An arginine on a loop beside a short run of strands is the landmark of this site on the target, a Mut7-C RNAse domain-containing protein from Thermoplasma. The binder is a 63-residue minibinder that meets the site with two helices. All structures here are computed, and each outcome is a forecast of how binding changes, never a measurement.

Target: MVLETTSSRDGEIKLTVDQMLGKLARWIRLMGYDVYYPSGTVPDDEIITKSRSEGRIIITRDYGMYQKYPMSIFEPYDDINDQLRDFIAHFSSRMKDRFMRCPVCNGRLVKLRSKIPEYLRNHRDVYICTGCHKMYWKGSHYRRIYRKIENLRPKGE

Starting binder: MKKLSEKEYDEESEKAYKNYLKKYRLVIRFLKSRGIDVDKLDEKGIDQKGFKEYDKAQKKAKQ

Modelled complex:
């Protein structure tokens, strides 16, 4: 059974995104979602077992995986913009005002408050990943991403 | 939907920064063990390229 949802709350949802959708995984992590993105060597059954045990919705382009796991969404589009529009439509998503998830490793992002590395002292709102320790900040790249997500959101109807 | 108090945010930030510094020191030792002159690298170079190389090596060692 295909999961048909209209979500009024984002951030409560946990996802798995299959190996064919790596760009999508990074984008929706930037939007604040917890996304498991398995490496290409992880077997489908292992992906399903982990997703079921953690209550994750699987987004996949693999029709076999879609058929095996009831909490899955088939992603028909190849283009990242269409994939993002589709995601936003399913989950009523918007870019969160705070970094929550590392786009690289899915670790939680923590805002640095009183101590910041010297080379970042001129940047505001610096975040660090507790998993891989990469740092992020709200600069021109972030603003470009934010605008892209907002432009892909459906107009209020 | 739980919001942290200001004290809890401060504690989270301090812990994260301490853990970053611990890894930073490990990365420096790793780079030296590979023959890299860390005195020629700045903090940004360690943080970006050094951490990446360290993480790669750690992942392979688990195989």
């Amino acid at each position: 059974m295909v999961l048909e949802t209209t979500s009024s709350r984002d951030g409560e949802i946990k996802l798995t995104v299959d190996q064919m959708l790596g760009k999508l995984a990074r984008w929706i992590r930037l939007m604040g979602y917890d996304v498991y993105y398995p490496s290409g060597t992880v077997p489908d059954d292992e992906i399903i077992t982990k997703s079921r045990s953690e209550g994750r919705i699987i987004i996949t382009r693999d029709y076999g995986m879609y058929q095996k796991y009831p909490m899955s969404i088939f992603e028909p589009y190849d283009d990242i913009n269409d994939q993002l529009r589709d995601f936003i439509a399913h989950f009523s998503s918007r870019m969160k005002d705070r970094f929550m998830r590392c786009p690289v490793c899915n670790g939680r992002l923590v805002k640095l408050r009183s101590k910041i590395p010297e080379y970042l002292r001129n940047h505001r709102d610096v975040y660090i990943c507790t998993g891989c320790h990469k740092m992020y900040w709200k600069g021109s790249h972030y603003r470009r991403i934010y605008r892209k997500i907002e432009n892909l959101r459906p107009k209020g109807e | 939907m739980k919001k942290l108090s200001e004290k809890e945010y401060d504690e989270e930030s301090e812990k994260a920064y301490k853990n970053y510094l611990k890894k930073y020191r490990l990365v420096i030792r790793f780079l030296k063990s590979r023959g890299i002159d860390v005195d020629k690298l700045d903090e940004k170079g360690i943080d970006q390229k050094g951490f990446k190389e360290y993480d790669k090596a750690q992942k392979k060692a688990k195989q």

Mutated residues always belong to the binder, and the partners they touch belong to the target. Each step is made on the best design so far and compared with it.

The first step is Glu6→Lys + Tyr20→Glu, both in helix 1. Glu6 forms a salt bridge with the landmark Arg113, and Tyr20 rests against Pro117, Ile128 and Met135. The pair is predicted to weaken binding greatly, and no reliable complex emerges. A positive charge facing arginine and a carboxylate on a nonpolar patch are both plausible causes.

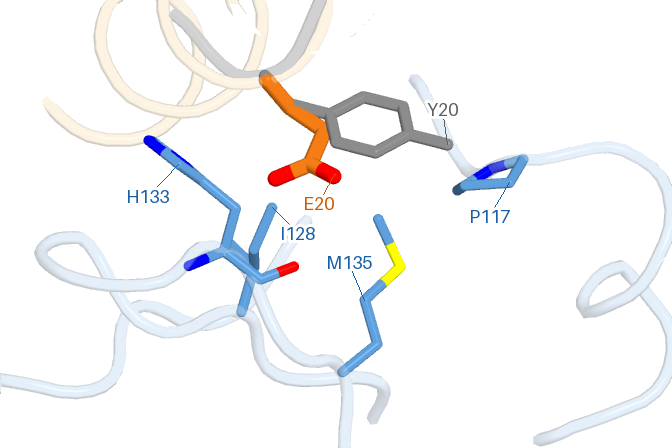
Tyr20→Glu overlaid near Pro117, Ile128, His133 and Met135, with the old side chain gray, the new one orange and target residues blue. Each close-up shows one of several predicted models, with close polar atoms joined by dashes; the text follows the consensus of the predictions, so the two can differ.

Asp10→Tyr + Glu12→Trp + Asn19→Leu also alters helix 1, where Asp10 pairs with Arg113, Glu12 lies against Val110 and Asn19 grazes His133. By the model, this variant is far less likely to bind. Its position is unresolved, but the lost salt bridge or the added bulk may be responsible.

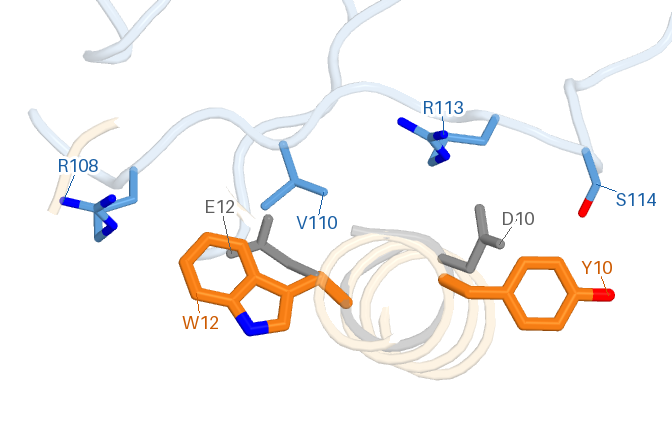
Glu12→Trp and Asp10→Tyr overlaid near Arg108, Val110 and Arg113.

Glu12→Ser + Lys44→Glu changes the contact with Val110 and, in helix 2, a lysine lying along Tyr119. Predicted binding falls sharply, with no dependable placement. Serine offers valine little surface, and Glu44 could be repelled by the target's nearby Glu118.

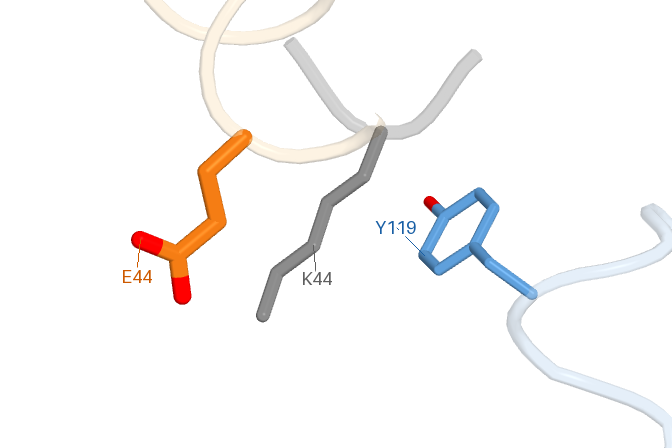
Lys44→Glu overlaid beside Tyr119.

Glu6→Arg + Phe51→Tyr replaces a partner of Arg113 and a helix 2 ring that touches His133. The variant is much less likely to bind, and the model cannot settle on a complex. Charge reversal at position 6 is again a suspect, though the added hydroxyl may contribute.

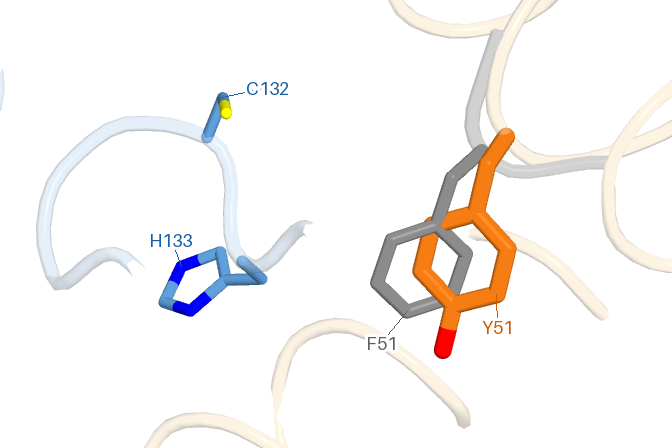
Phe51→Tyr overlaid near Cys132 and His133.

Glu14→Tyr + Asp55→Asn acts at the rim, where Glu14 only brushes Ser114 and Asp55 brushes Cys132. A large weakening is predicted, with no trustworthy arrangement of the chains. Such marginal contacts do not explain it.

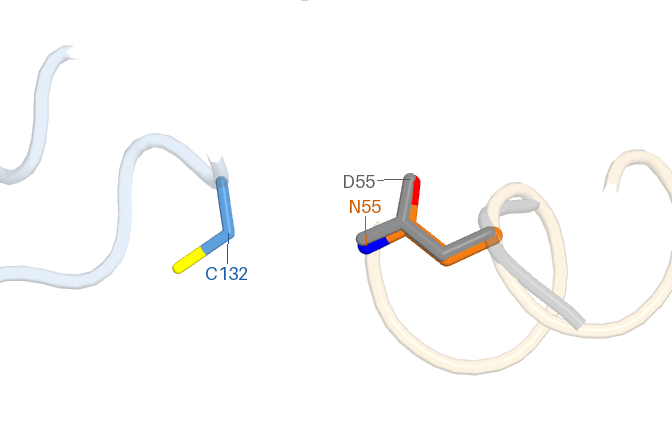
Asp55→Asn overlaid beside Cys132.

Ala16→Phe + Glu43→Arg + Asp47→Tyr spans both helices. Ala16 touches Val110, Glu43 lies against Pro117 and Tyr119 while hydrogen-bonding to the Glu118 backbone, and Asp47 hydrogen-bonds to Tyr119. Binding is predicted to weaken severely, and the binder finds no clear seat. All the replacements are larger, so crowding is possible, as is loss of the hydrogen bonds.

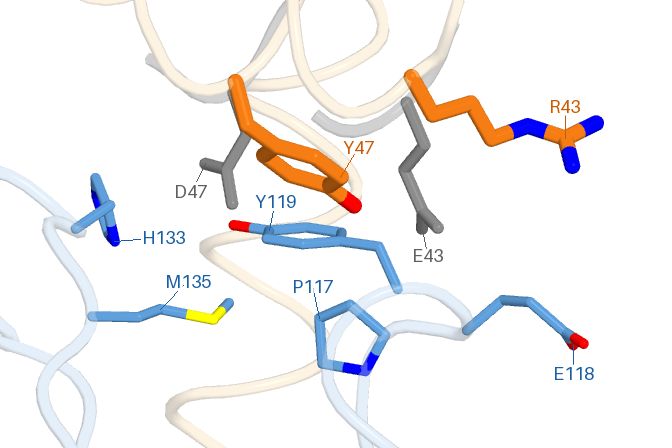
Asp47→Tyr and Glu43→Arg overlaid near Pro117, Glu118 and Tyr119.

Tyr9→Phe + Glu14→Ala + Lys44→Ile changes residues that meet Arg113, the edge of Ser114 and Tyr119, respectively. The model finds this variant far less likely to bind and cannot place it reliably. Each mutation removes a polar group, but the contacts identify no single cause.

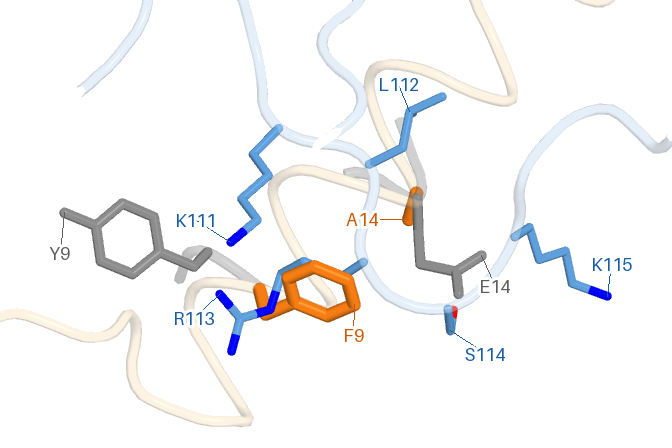
Tyr9→Phe and Glu14→Ala overlaid near Arg113, Ser114 and Lys115.

In Tyr9→Ile + Ser13→Tyr + Tyr17→Arg, Tyr9 flanks Arg113, Ser13 nestles against Leu112 and hydrogen-bonds to the Arg113 backbone, and Tyr17 covers Leu112, Lys115, Ile116 and Pro117. These mutations are predicted to weaken binding heavily, leaving no credible complex. Position 13 probably lacks room for a ring, and Arg17 would bring positive charge close to Lys115.

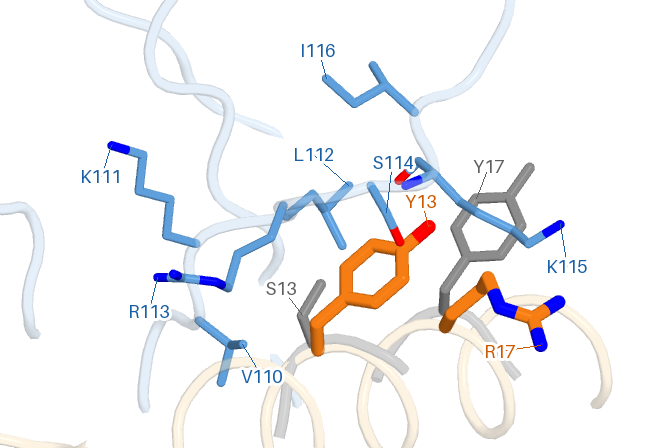
Ser13→Tyr and Tyr17→Arg overlaid along the target from Val110 to Ile116.

Asp10→Glu + Ser13→Trp + Tyr20→Ser alters a salt bridge to Arg113, the serine beside Leu112 and the ring over Ile128 and Met135. Binding becomes much less likely by the model, and the geometry is uncertain. Tryptophan may crowd position 13, while Ser20 would leave the nonpolar patch uncovered.

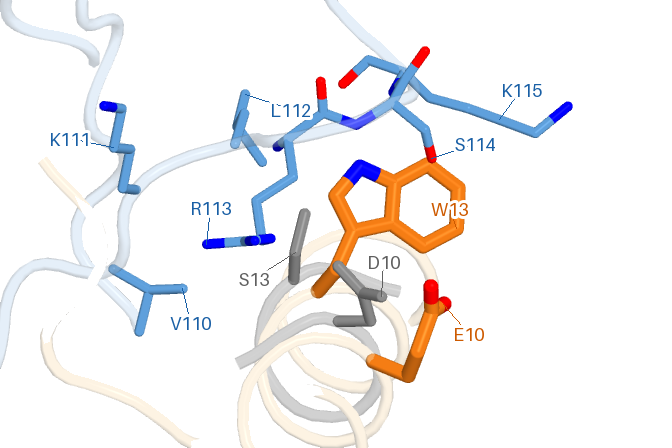
Ser13→Trp and Asp10→Glu overlaid near Leu112, Arg113 and Ser114.

Glu14→Tyr + Tyr20→Phe changes the rim residue near Ser114 and removes the hydroxyl from the ring over Pro117, Ile128 and Met135. The prediction is far weaker binding, without a settled complex. Every variant lacking Glu14 or Tyr20 has fared badly, but this step cannot separate the two.

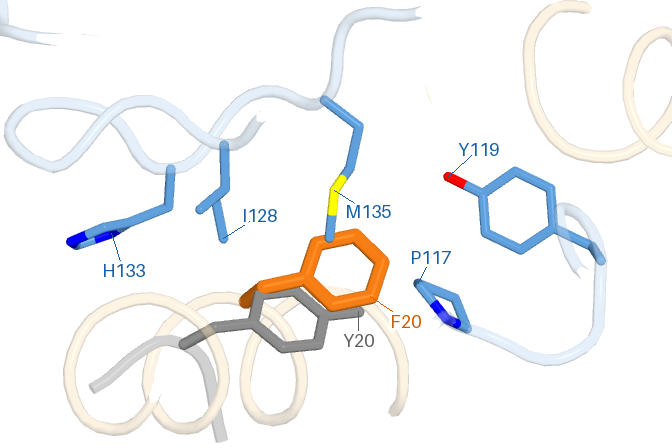
Tyr20→Phe near Pro117, Tyr119, Ile128, His133 and Met135.

Glu12→Leu + Ser13→Ala is again made on the starting binder, in which Glu12 touches Val110 and Ser13 meets Leu112 and Arg113. It is predicted to strengthen binding and becomes the best design so far. Leu12 contacts Val110 and Thr130, and Ala13 contacts Val110, giving up the serine's hydrogen bond. The binder's Tyr9 also reaches Val110, and its Met1 and Leu4 meet Arg108. Its Ala16 leaves Val110, and its Lys23 and Phe51 leave His133. Modest nonpolar side chains that favor a helix probably suit this strand surface, although neither mutation is tested alone.

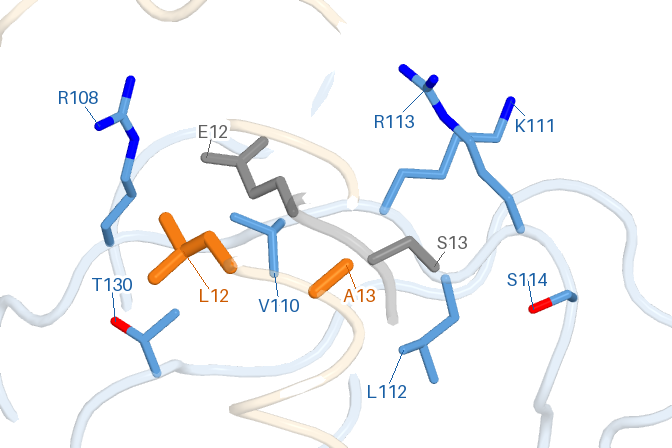
Ser13→Ala and Glu12→Leu near Val110, Leu112, Arg113 and Thr130.

Tyr9→Glu + Asp42→Ile follows on this new background. Tyr9 now lies against Val110, Lys111 and Arg113 and hydrogen-bonds to the Lys111 backbone, while Asp42, in a loop, has no lasting contact. The pair is predicted to weaken binding. Glu9 forms salt bridges with Arg98 and Arg113, and Ile42 merely skims Tyr119. The binder's Ala16, Tyr17 and Tyr20 lose Thr130, Ile116 and Ile128, respectively. The cost may lie in this looser packing or in disturbing the loop before helix 2.

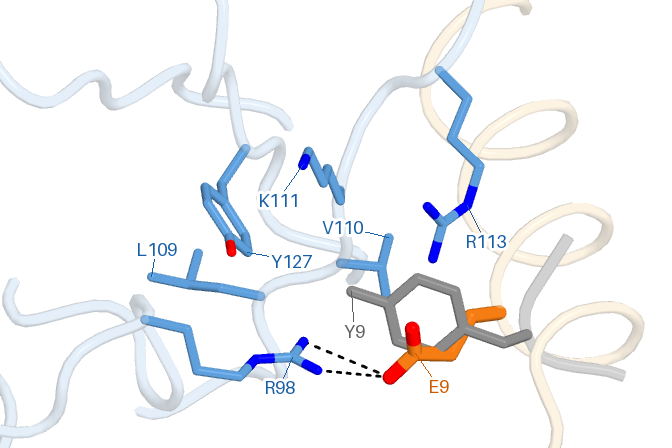
Tyr9→Glu near Arg98, Val110, Lys111 and Arg113.

Next is Asn19→Tyr + Glu43→Asp + Lys44→Gln. Asn19 touches His133 and Lys44 touches Tyr119. Glu43 lies along Pro117 to Tyr119 and hydrogen-bonds to the backbone there, close to the like charge of Glu118. By the model, the variant is less likely to bind. Tyr19 keeps His133, Gln44 loses contact, and Asp43 stays by Tyr119 but hydrogen-bonds to His123 and Trp137. The binder's Leu12 leaves Val110 and Thr130, suggesting a shift that gains contacts around Tyr119 at the expense of the strand.

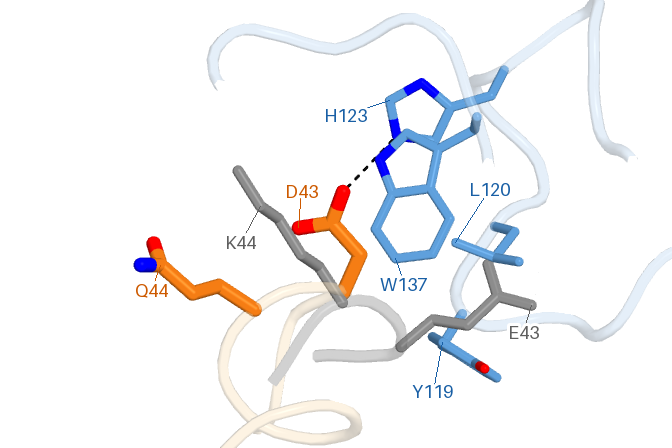
Glu43→Asp and Lys44→Gln near Tyr119, His123 and Trp137, with the old binder overlaid on the new pose.

Leu4→Asn + Tyr9→Leu + Glu43→Asp changes a loop residue resting on Arg108, the ring bonded to the Lys111 backbone and the glutamate along Pro117 to Tyr119. A large loss of binding is predicted. Asn4 detaches, Leu9 only grazes Arg108 and Val110, and Asp43 retains just Tyr119. The binder's Met1 also loses Arg108. The N-terminal anchor appears to loosen, and a leucine side chain offers no hydrogen bond.

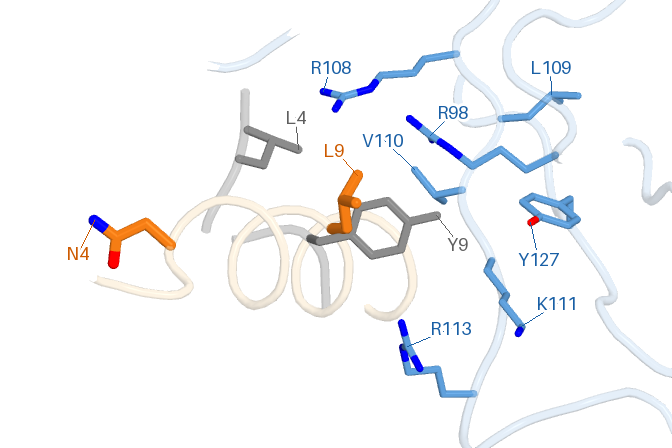
Tyr9→Leu and Leu4→Asn near Arg108, Val110, Lys111 and Arg113.

Asp10→Leu + Ala16→Ser + Glu43→Leu replaces a salt bridge to Arg113, a methyl group now against Ile128 and Thr130, and the side chain bonded to the backbone of Glu118 and Tyr119. This variant is far less likely to bind by the model, which yields no convincing complex. Stripping polar groups from polar partners, while adding a hydroxyl beside Ile128, may explain the result.

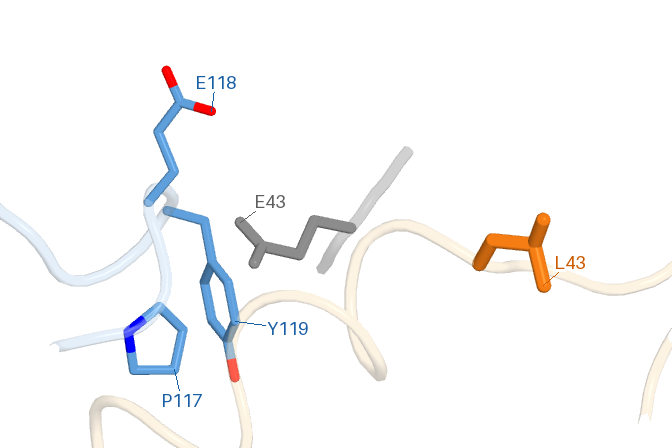
Glu43→Leu overlaid near Pro117, Glu118 and Tyr119.

In Lys2→Arg + Tyr9→Glu + Glu43→Gln, Lys2 hydrogen-bonds to Arg108 through its own backbone, Tyr9 spans Val110, Lys111 and Arg113, and Glu43 sits near Glu118. The combination is predicted to strengthen binding and is kept. Arg2 preserves the backbone bond. Glu9 pairs with Arg98 while retaining Val110 and the bond to the Lys111 backbone. Gln43 lies against Pro117 and Tyr119 without the earlier hydrogen bonds, but also without the like charge. Leu12 loses Thr130, and Tyr17 loses Ile116 and Pro117. Better charge matching is a likely reason for the gain, although Tyr9→Glu fared worse alongside Asp42→Ile, so its value may depend on context.

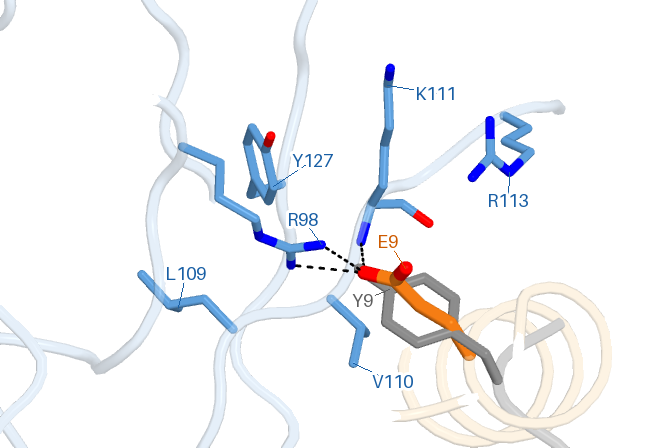
Tyr9→Glu beside Arg98, Val110, Lys111 and Arg113.

The best design overall carries Lys2→Arg + Tyr9→Glu + Glu12→Leu + Ser13→Ala + Glu43→Gln. It is far more likely to bind than the start, by the model, and its interface is predicted with confidence.

Final binder: MRKLSEKEEDELAEKAYKNYLKKYRLVIRFLKSRGIDVDKLDQKGIDQKGFKEYDKAQKKAKQ

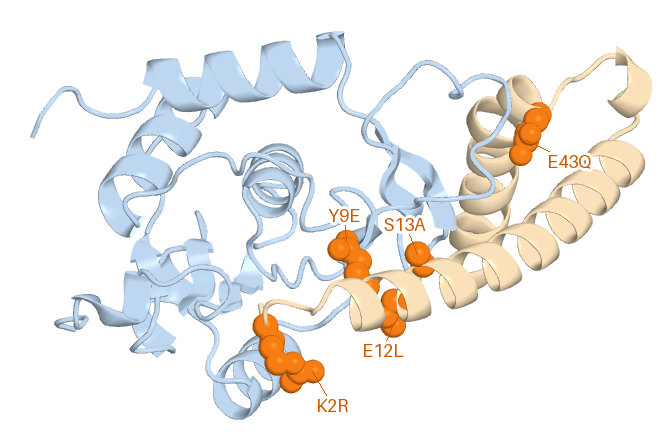
The final complex, with the target pale blue, the binder pale orange and side chains that differ from the start as orange spheres.

The predictions favor a helix 1 that matches charge at one end and covers nonpolar surface along its middle. Acidic side chains at binder positions 6 and 10 meet Arg113, and glutamate at 9 can reach Arg98. Leucine at 12 and alanines at 13 and 16 fit against Val110, Leu112 and Ile128, while tyrosines at 17 and 20 cover Leu112, Ile128 and Met135. The binder's Met1 and Leu4 rest on Arg108, and its Gln43, Lys44 and Asp47 gather around Tyr119, with a neutral residue at 43 beside Glu118.

The predictions disfavor positive charge at 6, large rings at 13 or 16, aspartate at 43, and replacement of Asp10, Glu14, Tyr20 or Lys44. Because mutations always came in groups, these preferences remain inferences about each position.